Side-chain replacements in a minibinder against a PqqD family protein

The target, a PqqD family protein from Bacillota: MTKKDKAIQELCDSLGGDYKVQDIDLETCIYRDFGNGFDVEISGVYTTSQKKATIYLWCVGEGHYFQIVRIANGVARDEIGKVVEELFAYSEELIAQGYDSYEKVLAFLRQQREKKGRGVIAG

The starting design, a 94-residue minibinder: RKFEIGHLGPLSEFVFEVLESFKRLLRELNAPPEIFENYKKLKKEVKEKKGKLSAEELLEIIEDKFEDKLKDDETGIKDVEIDPEEKTVIIELD

In silico complex, binder last:
Amino acid sequence: MTKKDKAIQELCDSLGGDYKVQDIDLETCIYRDFGNGFDVEISGVYTTSQKKATIYLWCVGEGHYFQIVRIANGVARDEIGKVVEELFAYSEELIAQGYDSYEKVLAFLRQQREKKGRGVIAG
Amino acid sequence: RKFEIGHLGPLSEFVFEVLESFKRLLRELNAPPEIFENYKKLKKEVKEKKGKLSAEELLEIIEDKFEDKLKDDETGIKDVEIDPEEKTVIIELD
Repeated sequence: MTKKDKAIQELCDSLGGDYKVQDIDLETCIYRDFGNGFDVEISGVYTTSQKKATIYLWCVGEGHYFQIVRIANGVARDEIGKVVEELFAYSEELIAQGYDSYEKVLAFLRQQREKKGRGVIAG
Repeated sequence: RKFEIGHLGPLSEFVFEVLESFKRLLRELNAPPEIFENYKKLKKEVKEKKGKLSAEELLEIIEDKFEDKLKDDETGIKDVEIDPEEKTVIIELD
């Protein structure tokens, strides 16, 4: 086990039993499935020189369907657990508002994109 | 079957969302090890050129390398289209 692998495993252990280290043959990350159709990926904190995490909230559909829903950049190592719980709460808010399937979440994101991400199109 | 990724923020963040989505797709499709190595080389190249090239230029590199190095008949990835203006990527699967 490399020094890097040990560091990320220690962080994963500190976050709790719902977290696991995912495969190092691509890019090692910490993963947690919320069990509600959303999951999170935590990356960027596996060395002493990389002290800030990026946390991705994903919506997951059947098959190989997935979509990034929200990104938290620059998350301090000791804030990771808090930010993950905030992302879980956000996923629960979306579900409560009726976005309770992958297709509905994708439609929500497309709607938000049309309102915000295009400077030419008001909406 | 098509997989679509869209982005709400600046184009520079979209570059890395595309890479992250490719990573997840390759993992879920159990791509062969050489495809994983090609992905890692691509991501390293993008990180090294960040700040030197525009986000549009980085996306062109990503699209070109996807065509040359990441597509694989065994994994079922047929094609990719990246649209910088719409901040979307469409990946065609078998």

The target's site spans strands bearing aromatic and aliphatic residues (Y56, W58, Y65, F66, I68), an acidic region (D23, D25, E27, D39, E41), and a helix carrying L106, L109, R110 and R113. The binder meets it mainly with its first strand and first two helices. All structures and binding outcomes here are computed, and none comes from an assay.

Every replacement is in the binder, and each trial is built on and compared with the current lead, initially the starting design.

Trial 1 makes F3H, G6E, H7Y and R24N. F3 rests on target Y65 and F66, G6 hydrogen-bonds through its backbone to target Q67, and H7 grazes target R113. R24 forms a salt bridge with target D39 while lying against W58 and F66. The predicted verdict on binding is much worsened. No reliable pose emerges. Asparagine lacks arginine's reach and charge, a plausible cause among several.

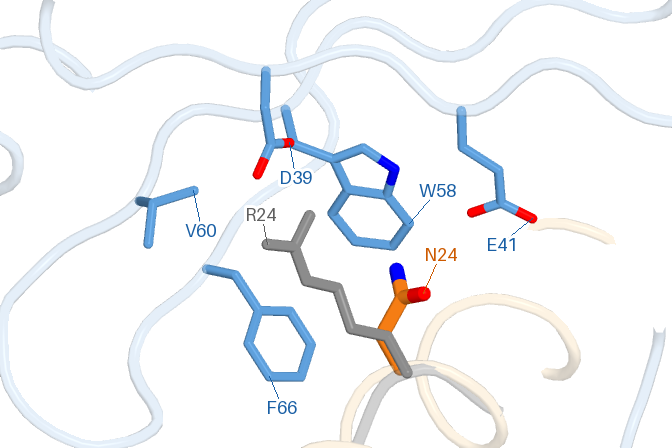
R24N laid onto the earlier pose near target D39, W58 and F66, with the old side chain gray, the new one orange and target residues blue. These views use one predicted model apiece and draw its polar contacts as dashes; a bond that most other predictions lack is treated as absent in the text.

Trial 2 combines F3K and R24A, at those same aromatic and acidic contacts, with F36V, where phenylalanine covers target D25 and L26. The variant is predicted to lose much of its affinity. It cannot be placed with confidence, perhaps because all three replacements remove broad, flat groups that pack against the target.

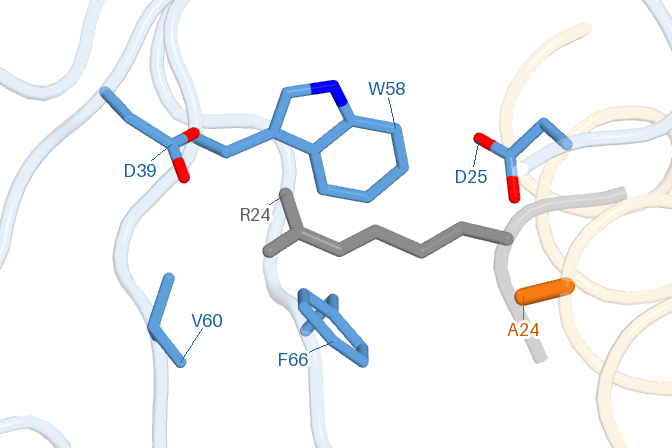
R24A near target D39, W58 and F66.

Trial 3 makes G6D, E17Y, K23L and L25M. G6 adjoins target Q67, E17 lies on target I68 and I71, K23 pairs with target E27 and E41, and L25 touches target F66. In a word, the prediction is worse, and by far. The binding geometry is uncertain, though leucine at 23 could not keep the lysine's salt bridges.

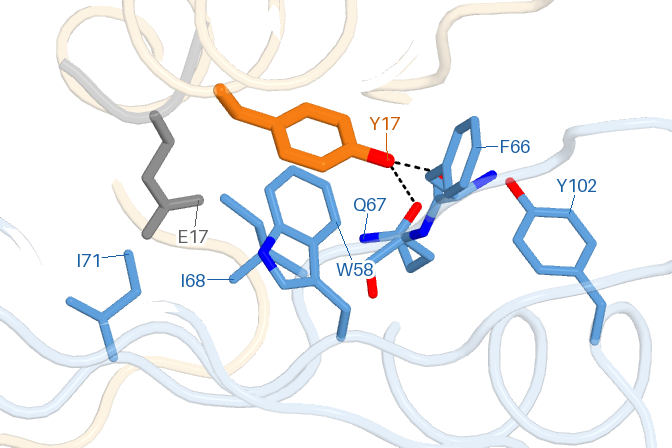
E17Y near target I68 and I71.

Trial 4 makes I5L, L25V and E86L. I5 brushes target Q67, L25 contacts target F66, and E86 pairs with target R118. Once these are made, the modelled interaction is undermined. L5 reaches target R70 and V25 still meets F66, but L86 trades its salt bridge for a backbone hydrogen bond to target R113. Binder E4 also loses R113, so weaker charge pairing may contribute.

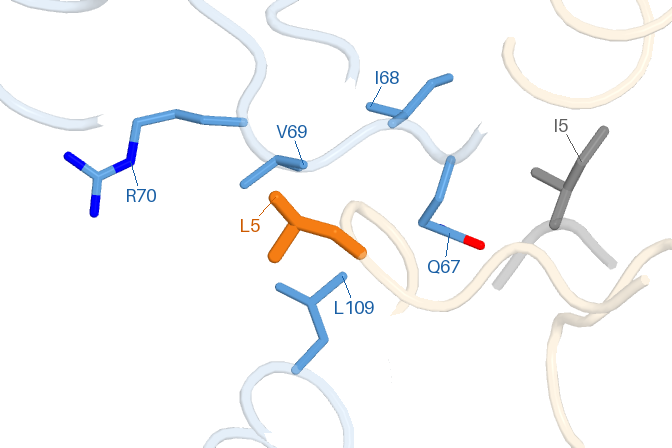
I5L near target Q67 and R70, with the old binder laid onto the new pose.

Trial 5 makes E4D, E17Q, K23L and L25K. E4 bridges target R110 and R113, while the others touch target I68 and I71, the E27 and E41 pair, and F66, respectively. With these replacements, the complex is expected to form far less readily. No dependable pose is found. Aspartate keeps the charge at 4 with less reach, and lysine puts a charge beside an aromatic ring; either could be costly.

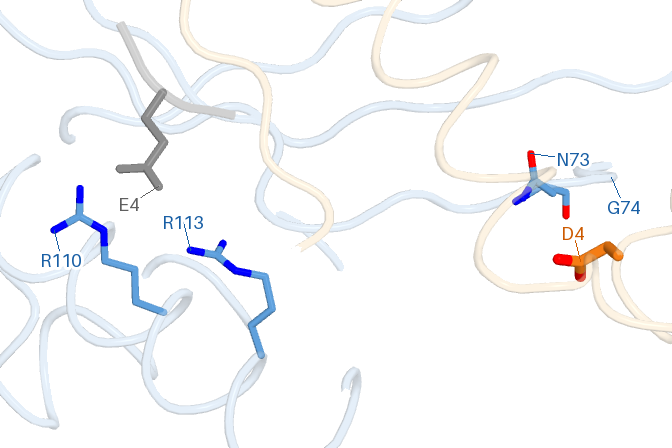
E4D laid onto the earlier pose near target R110 and R113.

Trial 6 makes E4R, L8Y, E20S and S21N. E4 pairs with the target's arginines, and L8 lies against target Q112 and R113. E20 rests on target Y56 near the like charges of E27 and E41, and S21 skims target W58, F66 and I68. Computed binding shows a large loss relative to the current lead. The pose is unresolved, but repulsion between R4 and the target's arginines is a reasonable suspect.

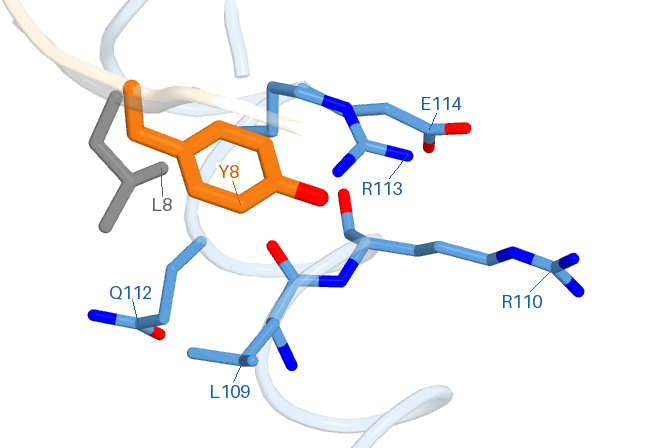
L8Y laid onto the earlier pose near target Q112 and R113.

Trial 7 pairs F3L, on target Y65 and F66, with K87G, at a position without lasting target contact. The predicted verdict on binding is improved. L3 keeps both aromatic partners, G87 stays out of contact, and binder R1 gains a hydrogen bond to the backbone of target G63. Position 3 appears to need a hydrophobic group rather than a ring, although either replacement could account for the gain. Both are carried forward.

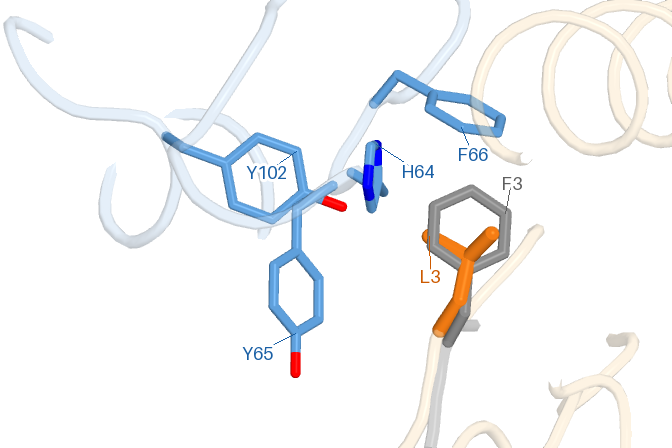
F3L near target Y65 and F66.

Trial 8 makes R1E, E17P, K40V and E85D. R1 touches target G63 and Y65, E17 lies on target I68 and I71, K40 hydrogen-bonds to the backbone of target D25, and E85 has no regular partner. This variant is predicted to lose affinity. The pose shifts, E1 disengages, P17 retains only glancing contact, and V40 packs on target L26 and E27 without the hydrogen bond. Proline may also strain the binder's helix.

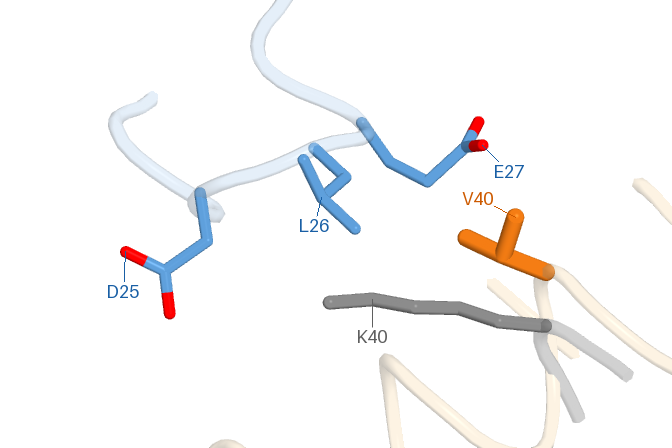
K40V near target D25, L26 and E27.

Trial 9 makes E4A, E20D, L25I and R27K. E4 pairs with target R110 and R113, E20 sits on target Y56 near E41, L25 meets target F66, and R27 grazes target Q22. Summed up briefly, the prediction is far worse. No convincing pose results. Three replacements are conservative, which casts suspicion on the loss of the acid at 4 without isolating it.

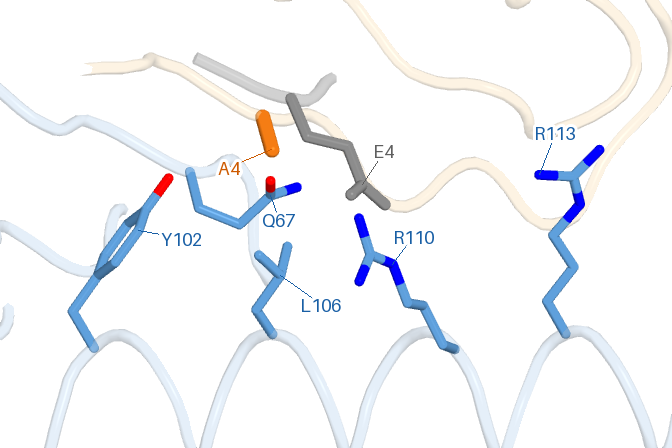
E4A near target R110 and R113.

Trial 10 makes H7F, L8T and L11P. In the current lead, H7 brushes target R113 and I121, L8 lies among target I68 through I71 and L109, and L11 makes no consistent contact. Once these are made, the modelled interaction is strengthened. F7 packs against target R113, K116, V120 and I121, T8 hydrogen-bonds to the backbone of target I68, and P11 meets V120. Added nonpolar contact with the target's C-terminal end probably helps. All three enter the current lead.

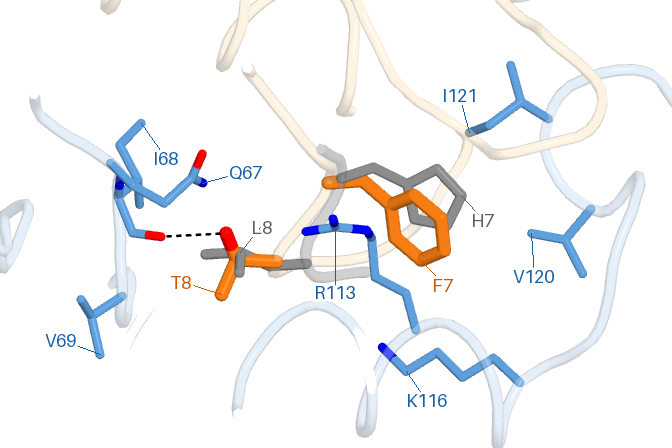
L8T and H7F near target I68, V69, R113, K116, V120 and I121.

Trial 11 makes G6I, G9E and F36K. G6 has its backbone bond to target Q67, G9 skims target K116, and F36 rests on target L26. With these replacements, the complex is expected to form about as readily. I6 keeps the bond and packs against target L106, L109, R110 and R113, E9 touches target I71, and K36 adds a salt bridge to target D25. Losses may offset these gains, since binder E4 and F7 both let go of R113. The current lead is unchanged.

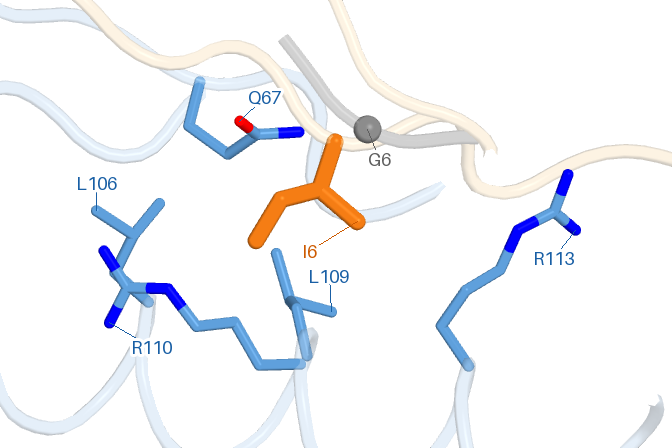
G6I near target Q67, L106, L109, R110 and R113.

Trial 12 combines G6I and F36K, beside target Q67 and L26, with I5L and E20Q. I5 grazes Q67, and E20 lies on target Y56 and W58, close to the like charge of E41. Computed binding shows a gain over the current lead. I6 and K36 repeat their contacts from trial 11, L5 meets target F66, and Q20 hydrogen-bonds to E41. Exchanging repulsion for a hydrogen bond is an attractive explanation, but I5L and the absence of G9E also distinguish the two trials. All four replacements are kept.

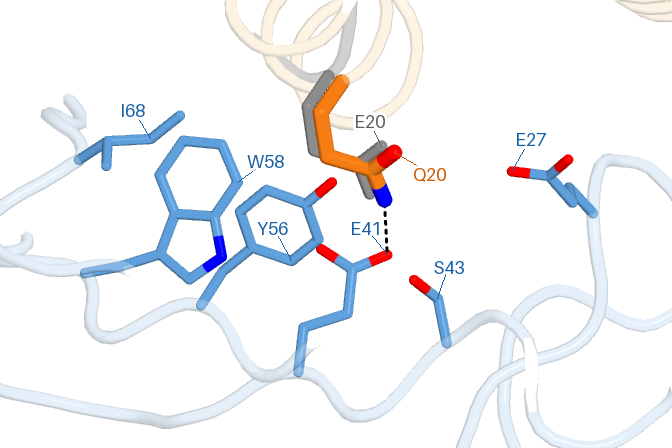
E20Q near target E41, Y56 and W58.

Trial 13 makes R1G, Q20P, E28K and L93R. R1 rests on target Y65, Q20 bonds to target E41, E28 bonds to target H64 and touches F66, and L93 has no steady partner. The predicted verdict on binding is worsened. G1 scarcely reaches Y65, while P20 and K28 keep some packing but lose their hydrogen bonds. New bonds from R93 to the backbone of target G63 and H64 apparently do not compensate.

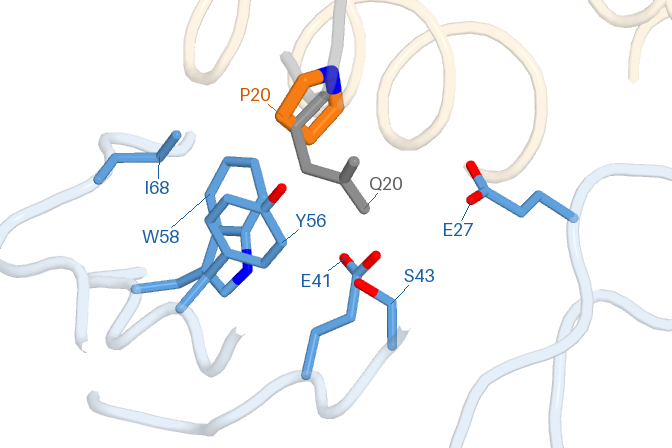
Q20P near target E41, Y56 and W58.

Trial 14 pairs E4R with S21R. E4 forms a salt bridge with target R110, and S21 lightly touches target W58, F66 and I68. The variant is predicted to lose much of its affinity. R4 now faces the like charge of R110. R21 packs on W58 and I68 and bonds to target F66 and Q67, yet binder L3 and L5 lose F66. Repulsion and crowding may both outweigh the new contacts.

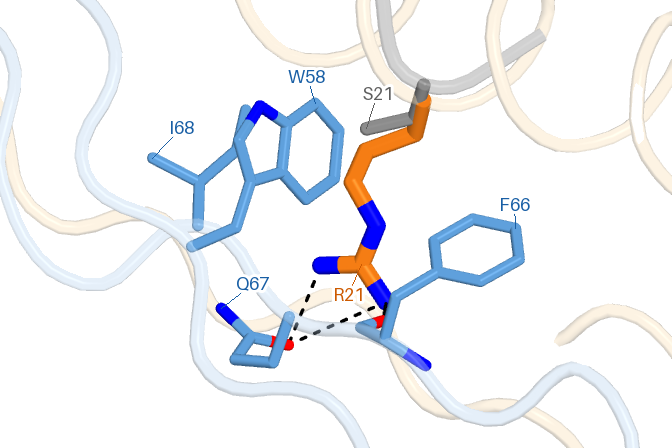
S21R near target W58, F66, Q67 and I68.

Trial 15 makes E4Q, F7Y, R24Y and E85Q. E4 pairs with target R110, F7 makes a backbone bond to target R118, R24 pairs with target D39, and E85 has no settled contact. In a word, the prediction is worse, by a wide margin. Y7 and Q85 make backbone bonds to target R113. Q4 and Y24 keep their partners, but through hydrogen bonds instead of salt bridges, which suggests that charge itself matters at one or both positions.

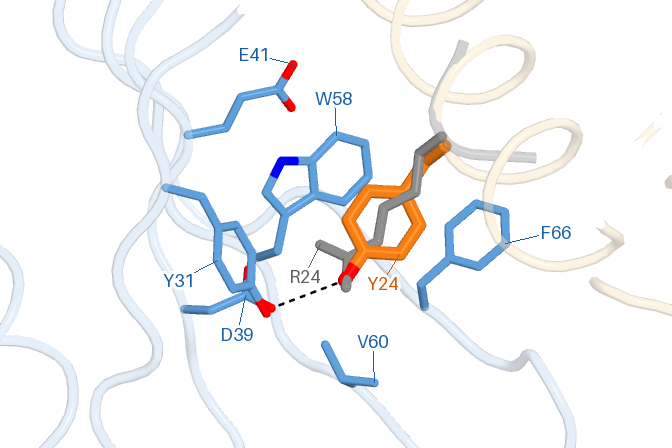
R24Y near target D39, W58 and F66.

Trial 16 makes L5I, R24V, L26Q and K36H. L5 touches target F66, and R24 spans target D39, W58 and F66. Binder L26 meets the target's own L26, as does K36, which also pairs with target D25. Once these are made, the modelled interaction is severely undermined. No trustworthy pose remains, possibly because valine and mostly neutral histidine give up the salt bridges.

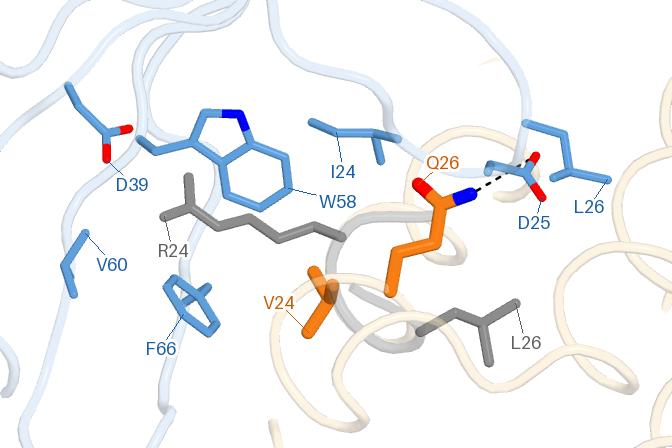
R24V and L26Q near target L26, D39, W58 and F66.

The best design is that of trial 12, carrying F3L, I5L, G6I, H7F, L8T, L11P, E20Q, F36K and K87G. It is predicted to bind far better than the starting design, with a confidently modelled interface.

Its sequence: RKLELIFTGPPSEFVFEVLQSFKRLLRELNAPPEIKENYKKLKKEVKEKKGKLSAEELLEIIEDKFEDKLKDDETGIKDVEIDPEEGTVIIELD

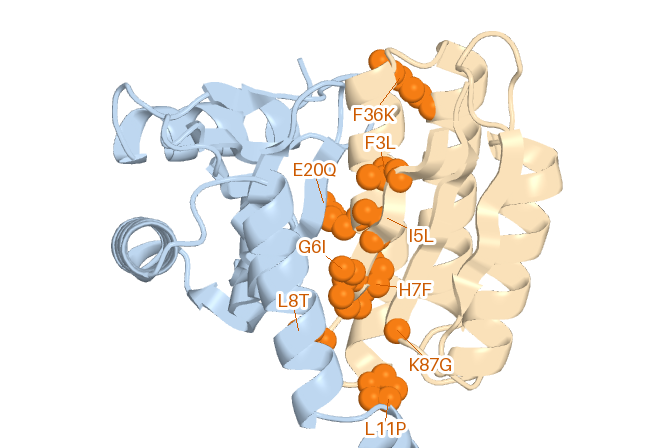
The final complex, with the target pale blue, the binder pale orange and side chains that differ from the start as orange spheres.

The predictions favor a binder that keeps glutamate at 4 against target R110, and arginine at 24 to pair with target D39 while lying on W58 and F66. Every variant altering either position fares far worse, although always alongside other replacements. They also favor leucines at binder positions 3, 5 and 25 around target F66, and isoleucine at 6, packed against the target helix with its backbone bonded to Q67. F7 and T8 accompany a gain, though their contacts vary between models.

Opposite the target's acidic region, the favored design places lysines at 23, 36 and 43 and neutral glutamine at 20, while binder E17 covers target I68 and I71 and binder E28 bonds to target H64. The predictions discourage a positive charge at 4, acids at 6, polar residues at 3, a bulky residue at 21, prolines at 17 or 20, and neutral substitutes for the salt bridges at 4 and 24.